Binder design against an SprT-like domain

A histidine, the first of two in the target's HExxH motif, sat at the site studied here. The target was an SprT-like domain-containing protein from Candidatus Curtissbacteria, and the binder was a 75-residue minibinder. All structures were predicted, and each outcome came from comparing modelled interfaces, with nothing measured.

Target sequence: MRSDQWLEDKLDFLLRKYFANVKIKEPIEIKWGRNAKYRFGSIKLLKPRGLKFITKRSKPQKSIVTITSMFKDEKIPVAVVEYTIAHELCHYSHGFSSSNKRLFRHPHHGGVINQELTQRGAEELIAPFKTWLKSYRAKIRERRIKF

Starting binder: NDDDLLVDPNGKPMTKKEAKELIKELIEMAEDYYDLSPKQKKAVDAFKKGGNPTKKAAKKLFDIMDRAEDGSEDQ

A model of the two together, with the target as the first chain:
Amino acid sequence: MRSDQWLEDKLDFLLRKYFANVKIKEPIEIKWGRNAKYRFGSIKLLKPRGLKFITKRSKPQKSIVTITSMFKDEKIPVAVVEYTIAHELCHYSHGFSSSNKRLFRHPHHGGVINQELTQRGAEELIAPFKTWLKSYRAKIRERRIKF
Amino acid sequence: NDDDLLVDPNGKPMTKKEAKELIKELIEMAEDYYDLSPKQKKAVDAFKKGGNPTKKAAKKLFDIMDRAEDGSEDQ
């Protein structure tokens, strides 16, 4: 099973390798989430809530990438996990779930994301992800649609 | 076969609520991970607007994703 540290190291690696020119306005954290079968990743901006007196329970503004715990299984190709993280980092750079300027009206446009990944030199992640996803999708169809 | 069923992870027939959620999740997968043509996006958008969640709708969403993977637009 892939550890929390393994996942954190992947985030740091991807940020340095493909997202070095992205302005990081707040810390980006990453964690394993629930065993999600269809949406493999997400990114969320946690903002300070309203006007409040400072307390020890106050949390700073940060962005959190959540990756499906299904990807803790080492049989899942590393490139699939890396693609999924990079996919969410593209949303961050586009101004979704971040303090960055919003570049697009809607966050979930696969063609736009893959175009950006290509521009960043991360094209090598696209084909392994697509190959895995095709096989995975076929398995889900077989399990969920019975004759 | 028109008698195909939508089933849960345990192999039981889905409730209407579960089938609706599956259709919603398939829509999100198609939009998140595929470069849909304008025709394909219009077809996916039609599933957001309604109707009963059905095995036919699920099959069509899988077919749309298969065609987007191959670069085909002939739907």
């Amino acid at each position: 099973m892939r550890s929390d540290q393994w996942l954190e190291d992947k985030l740091d690696f991807l940020l340095r390798k493909y997202f070095a020119n992205v302005k990081i306005k707040e810390p980006i954290e990453i964690k394993w989430g629930r065993n999600a079968k269809y949406r493999f990743g997400s990114i969320k901006l946690l903002k300070p809530r309203g006007l409040k007196f400072i307390t020890k329970r106050s949390k700073p503004q940060k962005s959190i990438v959540t990756i499906t715990s299904m990807f803790k299984d080492e049989k899942i190709p590393v490139a699939v996990v890396e693609y999924t993280i990079a996919h969410e980092l593209c949303h961050y750079s586009h101004g979704f779930s971040s303090s960055n300027k919003r570049l697009f009206r809607h966050p979930h446009h696969g063609g736009v994301i893959n175009q950006e990944l290509t521009q960043r030199g991360a094209e090598e992640l696209i084909a392994p992800f697509k190959t895995w996803l095709k096989s995975y999708r076929a398995k889900i169809r077989e399990r969920r649609i019975k004759f | 076969n028109d008698d195909d069923l939508l089933v849960d992870p345990n192999g039981k027939p889905m409730t209407k609520k579960e089938a609706k959620e599956l259709i919603k999740e398939l829509i999100e997968m198609a939009e998140d991970y595929y470069d849909l043509s304008p025709k394909q996006k219009k077809a996916v958008d039609a599933f957001k607007k309604g109707g009963n969640p059905t095995k036919k709708a699920a099959k069509k969403l899988f077919d749309i994703m298969d065609r987007a993977e191959d670069g085909s637009e002939d739907q």

In the starting model, the binder's helix 1 ran past target Y38 and R39, ending with D32 and Y33 against that histidine, H87. Helix 3 faced a basic stretch of the target containing K134, R137 and R141, and the binder's N-terminal loop lay along the target's tail, R144 to F147. Each round altered three binder residues in the current lead, initially the starting design.

Round 1. With D32Q, Y33K and F62I, the predicted grip on the target was far looser, and no reliable pose emerged. Binder D32 had paired with target R39, Y33 had rested against F40, H87, F129 and L133, and F62 had covered I140 and I145. A charge and two aromatic rings went together, so the loss could not be assigned to one change.

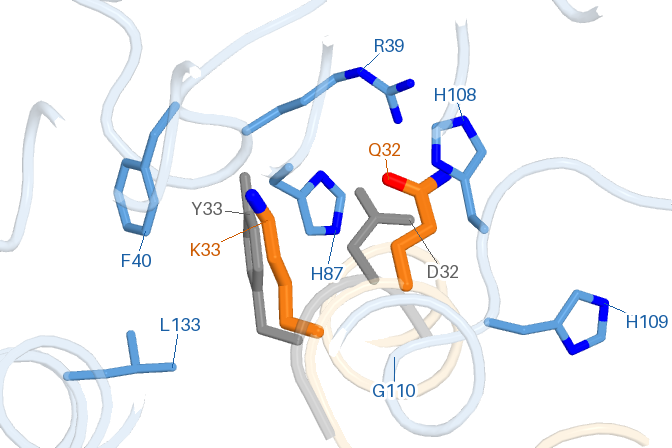
Y33K and D32Q overlaid on the earlier pose near target R39, F40 and H87, with old side chains gray, new ones orange and target residues blue. Here and below, any dashes link polar atoms that lie close in one sampled model; the text follows the consensus of the predictions, so the two can differ.

Round 2. The model suggested that D4E, M14D and L26S left affinity much lower. The binder's loop positions 4 and 14 let go of the target's tail, and S26 only grazed target Y38, which the leucine had covered. Replacing two hydrophobic side chains with small polar ones probably left too little surface to bury.

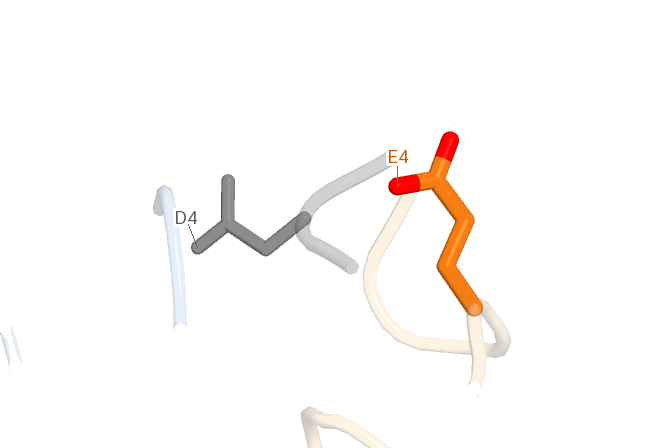
D4E, with the old binder overlaid on the new pose and no target residue near enough to draw.

Round 3. Carrying D4N, E25P and F62W, the binder was predicted to bind about as before. N4 lost the target's tail, while P25 still met Y38. In helix 3, W62 kept target R137, I140 and R141 and traded I145 for F147, suggesting room for a larger ring.

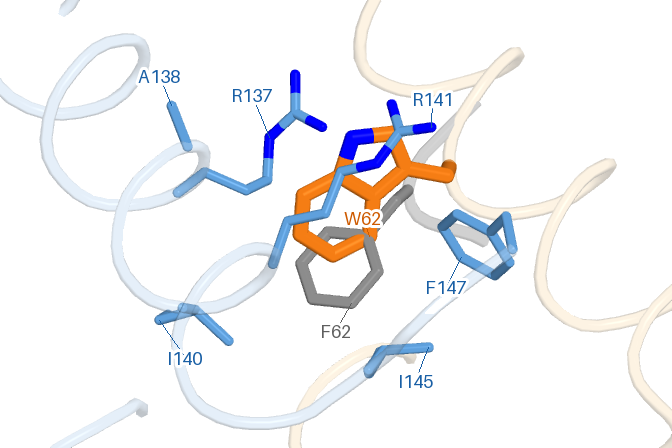
F62W beside target R137, I140, R141, I145 and F147.

Round 4. For D4E, L5I and D63K, predicted affinity was essentially flat. Binder position 4 left target K146 and F147, position 5 lost its backbone hydrogen bond to K146, and K63 gave up the salt bridge to R141. These contacts appeared dispensable here, which also made D4E an unlikely sole cause of the drop in round 2.

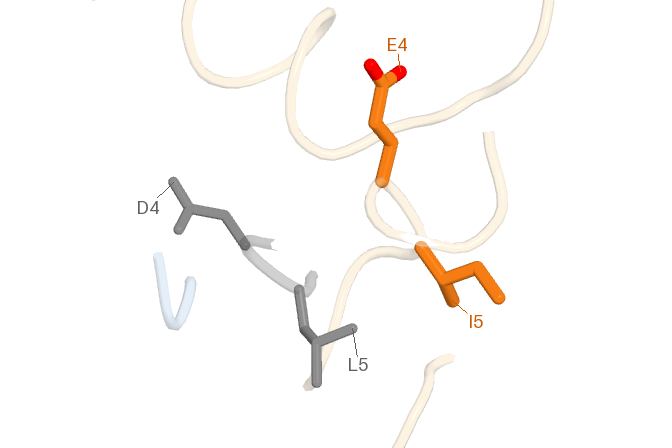
D4E and L5I, with the old binder overlaid on the new pose and no target residue within drawing range.

Round 5. D35E, K55M and D66E tightened the predicted grip, and this variant became the current lead. In the loop after helix 1, D35 had touched only target G111, whereas the longer E35 also hydrogen-bonded to N114 and formed a salt bridge with K130. M55 settled against target I145, where the lysine had made no lasting contact. E66 kept both salt bridges, to R137 and R141, and also lay along R137. Extra reach and hydrophobic contact may both have helped.

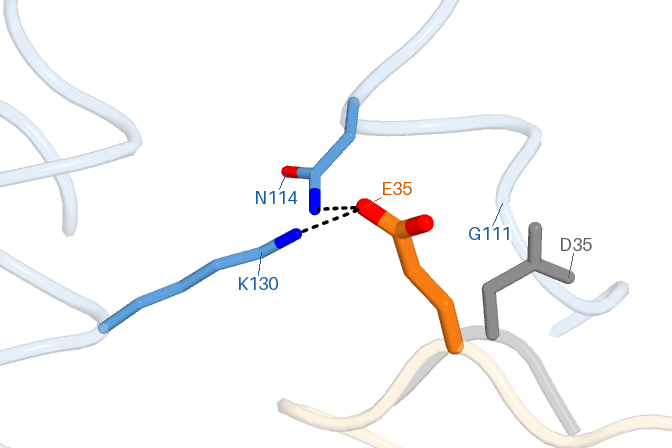
D35E with target G111, N114 and K130.

Round 6. The model put affinity lower after V7L, E31L and Y34F. Binder L7 gained a backbone hydrogen bond to target K146, L31 remained marginal near H108, and F34 added R137 to its contact with L133. Elsewhere, binder L22, M29 and F62 each lost a partner, but the contacts did not clearly explain the decline.

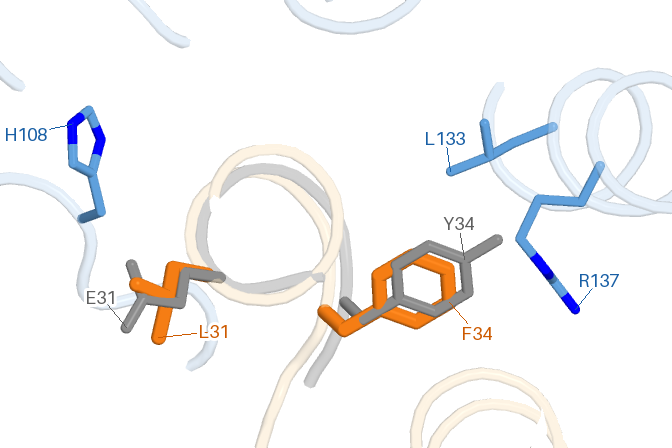
Y34F and E31L near target H108, L133 and R137.

Round 7. With L22F, Y33A and Y34H, the binder was expected to bind far less readily, and the model could not place it with confidence. Binder L22 had touched target Y38 and R144, and Y34 had touched L133. Alanine could replace neither Y33's ring packing nor its hydrogen bonds to the backbone of F40 and G41. As in round 1, losing that ring was a plausible but unisolated cause.

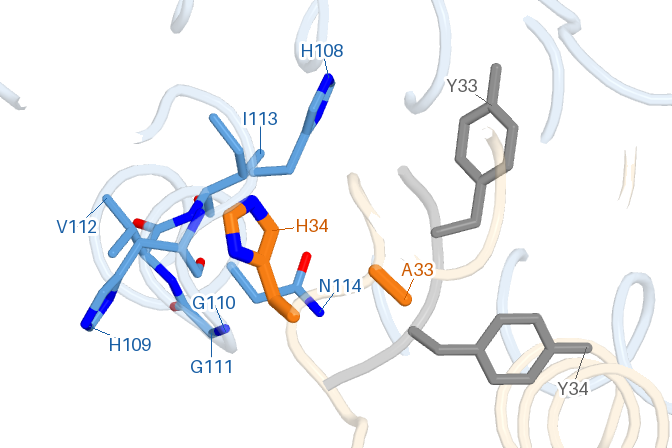
Y33A and Y34H overlaid on the earlier pose, beside target H108 through N114.

Round 8. P9L, E25T and E69S sent predicted affinity sharply down. Binder position 9 moved from target R144 to K37, while T25 stayed on Y38. In helix 3, the short, neutral S69 only brushed K134 and R137, losing the glutamate's salt bridge to the latter. Removing proline may also have loosened the N-terminal loop.

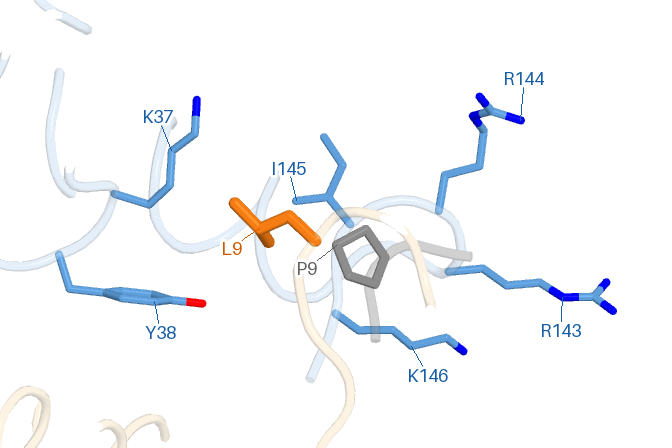
P9L among target K37, Y38 and R144.

Round 9. The variant with D8E, Y34W and E35I had a much weaker predicted grip and no dependable pose. Binder D8 had scarcely reached target R144, so the other two changes were likelier causes. Isoleucine could not reproduce E35's polar bonds to target N114 and K130, and tryptophan may have been too bulky beside L133.

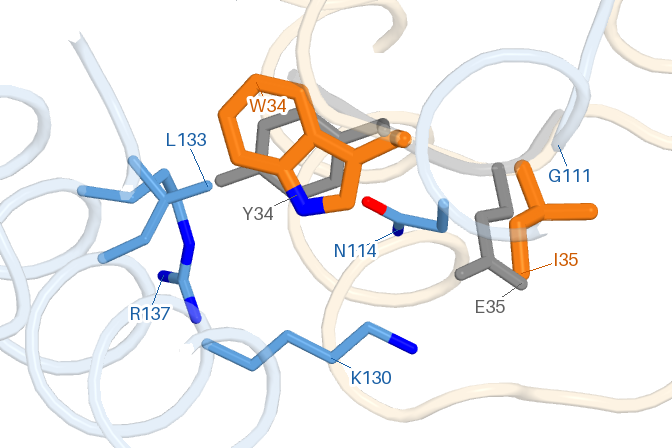
E35I and Y34W overlaid on the earlier pose, near target N114, K130 and L133.

Round 10. The model suggested that L22I, D63N and E69R left affinity far lower. Binder I22 met target I145 instead of Y38 and R144, and N63 lost the salt bridge to R141. R69 gave up the bridge to R137 and put positive charge beside K134. Since round 4 had tolerated losing D63, the repulsion and the altered packing at 22 were stronger suspects.

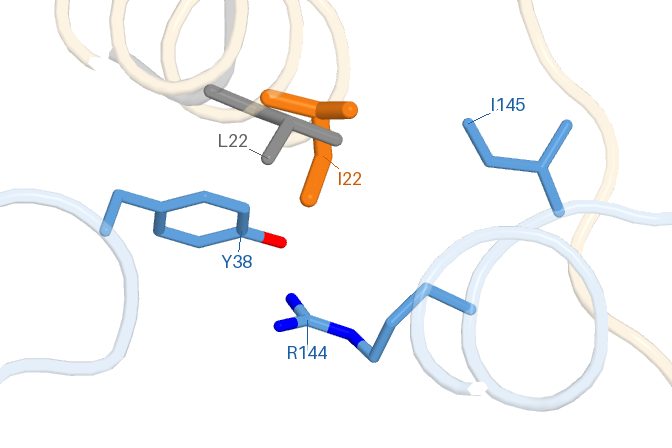
L22I with target Y38, R144 and I145.

Round 11. Given E31Y, K59W and F62W, the binder was predicted to bind less readily. Y31 made a backbone hydrogen bond to target G110, and both tryptophans in helix 3 spread over I140, F147 and nearby arginines. However, binder P9 and L22 lost R144, and E25 lost Y38. One tryptophan had been tolerated in round 3, so the pair may have crowded out existing contacts.

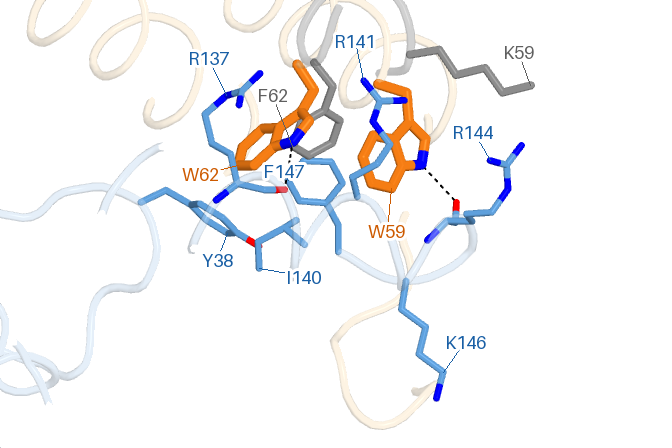
F62W and K59W among target Y38, R137, I140, R141, R144 and F147.

Round 12. L6E, D8Q and K59Y left predicted affinity about level. The binder's two loop positions had little contact with the target before or after. Y59 kept the lysine's contact with target I145 but not F147, so a ring there brought no evident benefit.

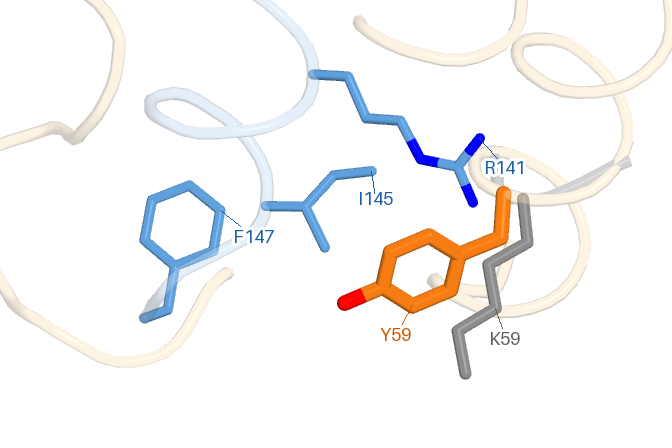
K59Y near target R141, I145 and F147.

Round 13. Y34F, A58V and F62I loosened the predicted grip greatly, and the pose shifted. Binder I62 no longer reached target I145, and V58 only skimmed I140. F34 gained contacts with G110 and R137, but Y33 lost its hydrogen bond to the backbone of F40. Two branched side chains in helix 3 may have fitted poorly, although Y34F had also accompanied a decline in round 6.

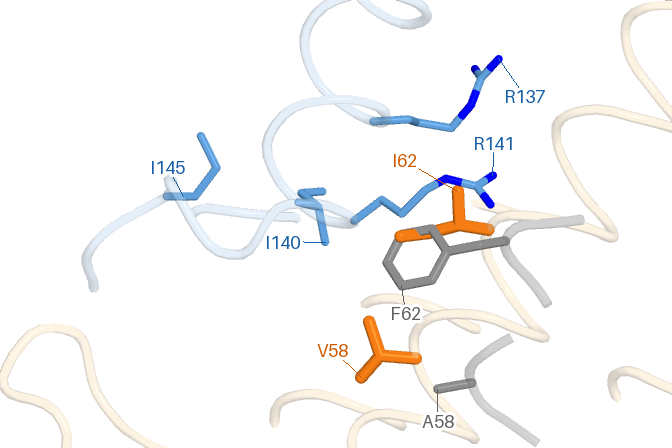
F62I and A58V facing target R137, I140, R141 and I145.

Round 14. Modelled affinity was much lower with D8Q, M55N and M65E. Binder Q8 stayed peripheral, N55 moved from target I145 to F147, and E65 gained a salt bridge to R137. Meanwhile, F62 lost I140 and D63 lost R141. The new ion pair apparently did not make up for removing two methionines from helix 3.

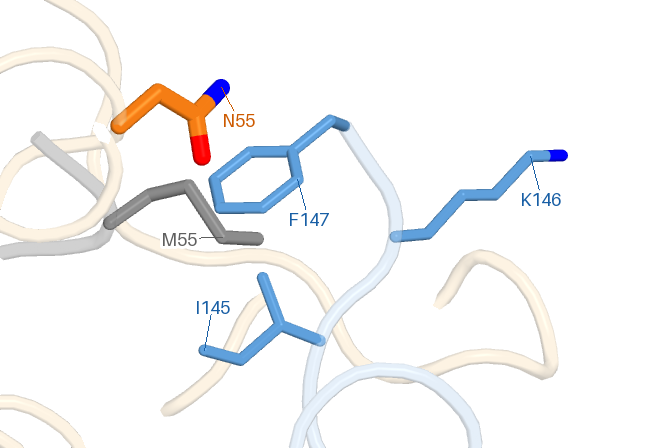
M55N beside target I145, K146 and F147.

Round 15. With A58D, F62Y and E66A, the binder was expected to bind much less readily. D58 made no lasting contact, and Y62 slid off target R137, I140 and R141, keeping I145 and adding R144. A66 lost both salt bridges. Added polarity at 58 and 62 may have unsettled the packing around the target's two isoleucines.

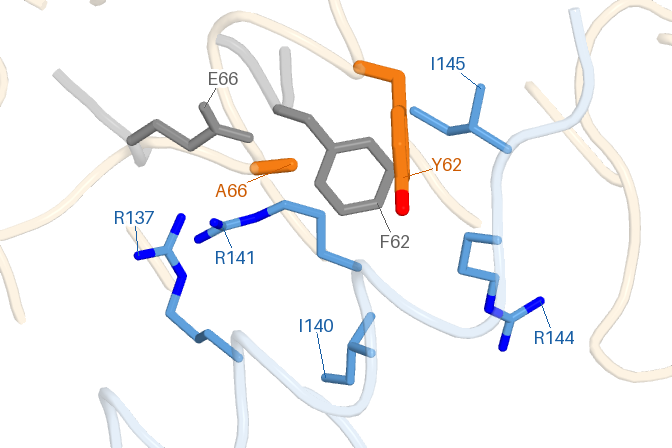
F62Y and E66A near target R137, I140, R141 and R144, with the old binder overlaid on the new pose.

Round 16. For E28D, D32Q and L36E, predicted affinity hardly moved. Binder D28 preserved a salt bridge to target R39, while Q32 lost its own but kept the backbone hydrogen bond to H87. Position 36 went from marginal contact to none. Binder E35 also lost N114 and K130, so neither those bonds nor a charge at 32 seemed essential.

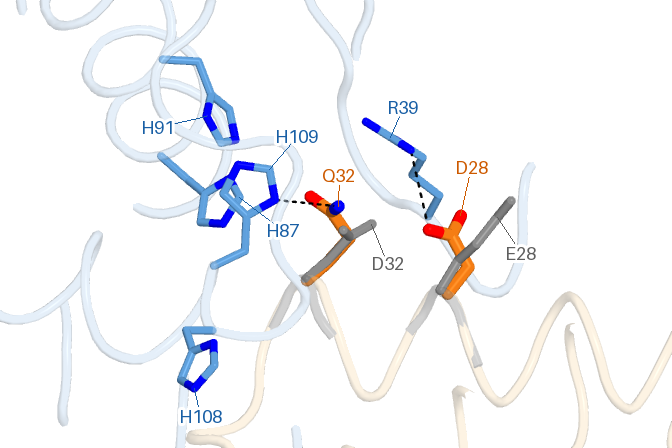
D32Q and E28D near target R39, H87, H91 and H108.

Round 17. D32Q, K59D and E69W gave a looser predicted grip. Binder Q32 again lost target R39 but bonded to H87 and H108, and D59 exchanged packing on the tail for a salt bridge to R141. W69 lay against K130, L133 and K134, and both it and E66 lacked the former bridges to R137. With D32Q tolerated in round 16, the helix 3 changes were the likelier cause.

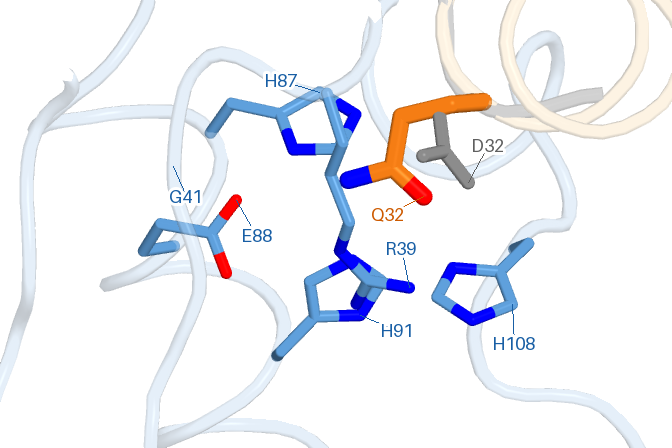
D32Q with target R39, H87, H91 and H108.

Round 18. The model suggested that Y33W, E66A and E69Q left affinity roughly where it was. Binder W33 kept target F40, H87 and F129, added packing against G41, Y83 and T84, and hydrogen-bonded to the backbone of Y38. Positions 66 and 69 lost their salt bridges, although Q69 still hydrogen-bonded to R137. The larger ring may have offset those losses, and E66A alone seemed unlikely to explain round 15.

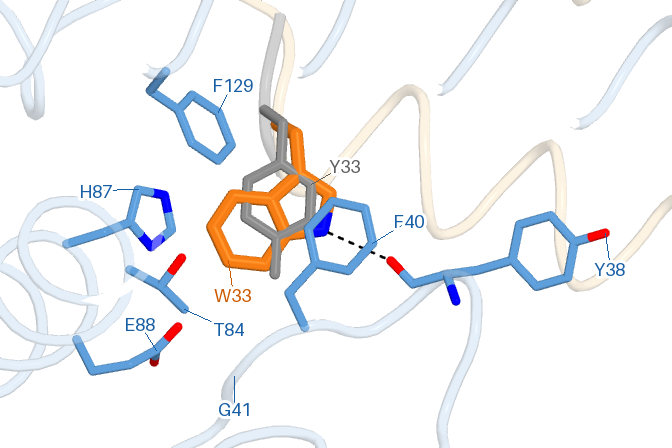
Y33W among target Y38, F40, G41, T84, H87 and F129.

Round 19. With L22F, E28Y and D32E, the binder was predicted to bind more readily, and it became the current lead. In helix 1, F22 kept target Y38 and R144 and added I140. Y28 packed against R39 in place of a salt bridge, as an aromatic ring can against arginine. E32 also gave up R39, and its longer side chain hydrogen-bonded to both H87 and H91. The individual contributions were not separated.

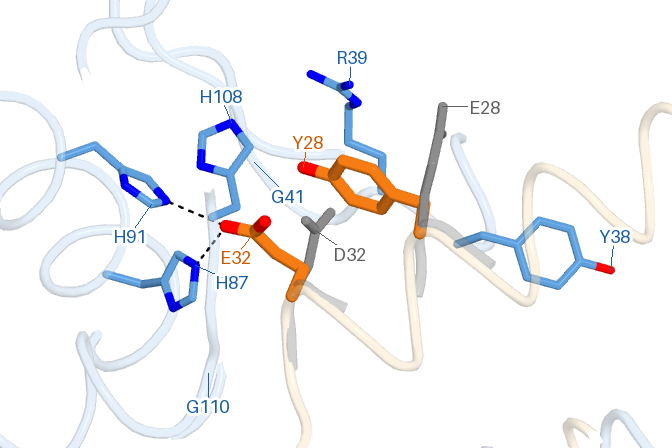
D32E and E28Y with target R39, H87 and H91.

The best design overall was this last lead, combining D35E, K55M and D66E with L22F, E28Y and D32E. Its interface was modelled with confidence, and its predicted binding was far better than the starting design's.

Final binder: NDDDLLVDPNGKPMTKKEAKEFIKELIYMAEEYYELSPKQKKAVDAFKKGGNPTMKAAKKLFDIMERAEDGSEDQ

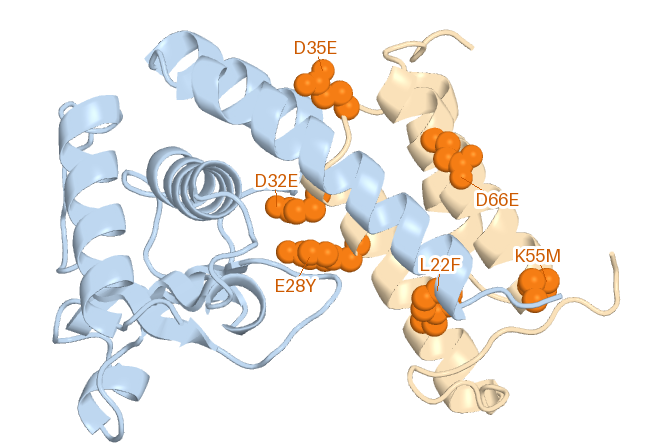
The final complex, with the target pale blue, the binder pale orange and side chains that differ from the start shown as orange spheres.

The predictions favored an interface built around rings, though every preference was inferred from changes made in groups. Binder position 33 suited tyrosine or tryptophan against target F40, H87 and F129. Phenylalanine at 22 and 62 and methionine at 55 covered the patch around target Y38, I140 and I145, while tyrosines at 28 and 34 met R39 and L133. Glutamate was favored at 32 for the two histidines, at 35 for N114 and K130, and at 66 and 69 for the basic helix, although individual salt bridges could be spared.

The predictions argued against removing the ring at 33, putting isoleucine or tyrosine at 62, or pairing tryptophans at 59 and 62. They also disfavored polar replacements for the hydrophobic residues at 14, 26, 55 and 65, and positive charge at 69. Every variant that replaced Y34 fared worse, while binder positions 4 to 6 appeared forgiving.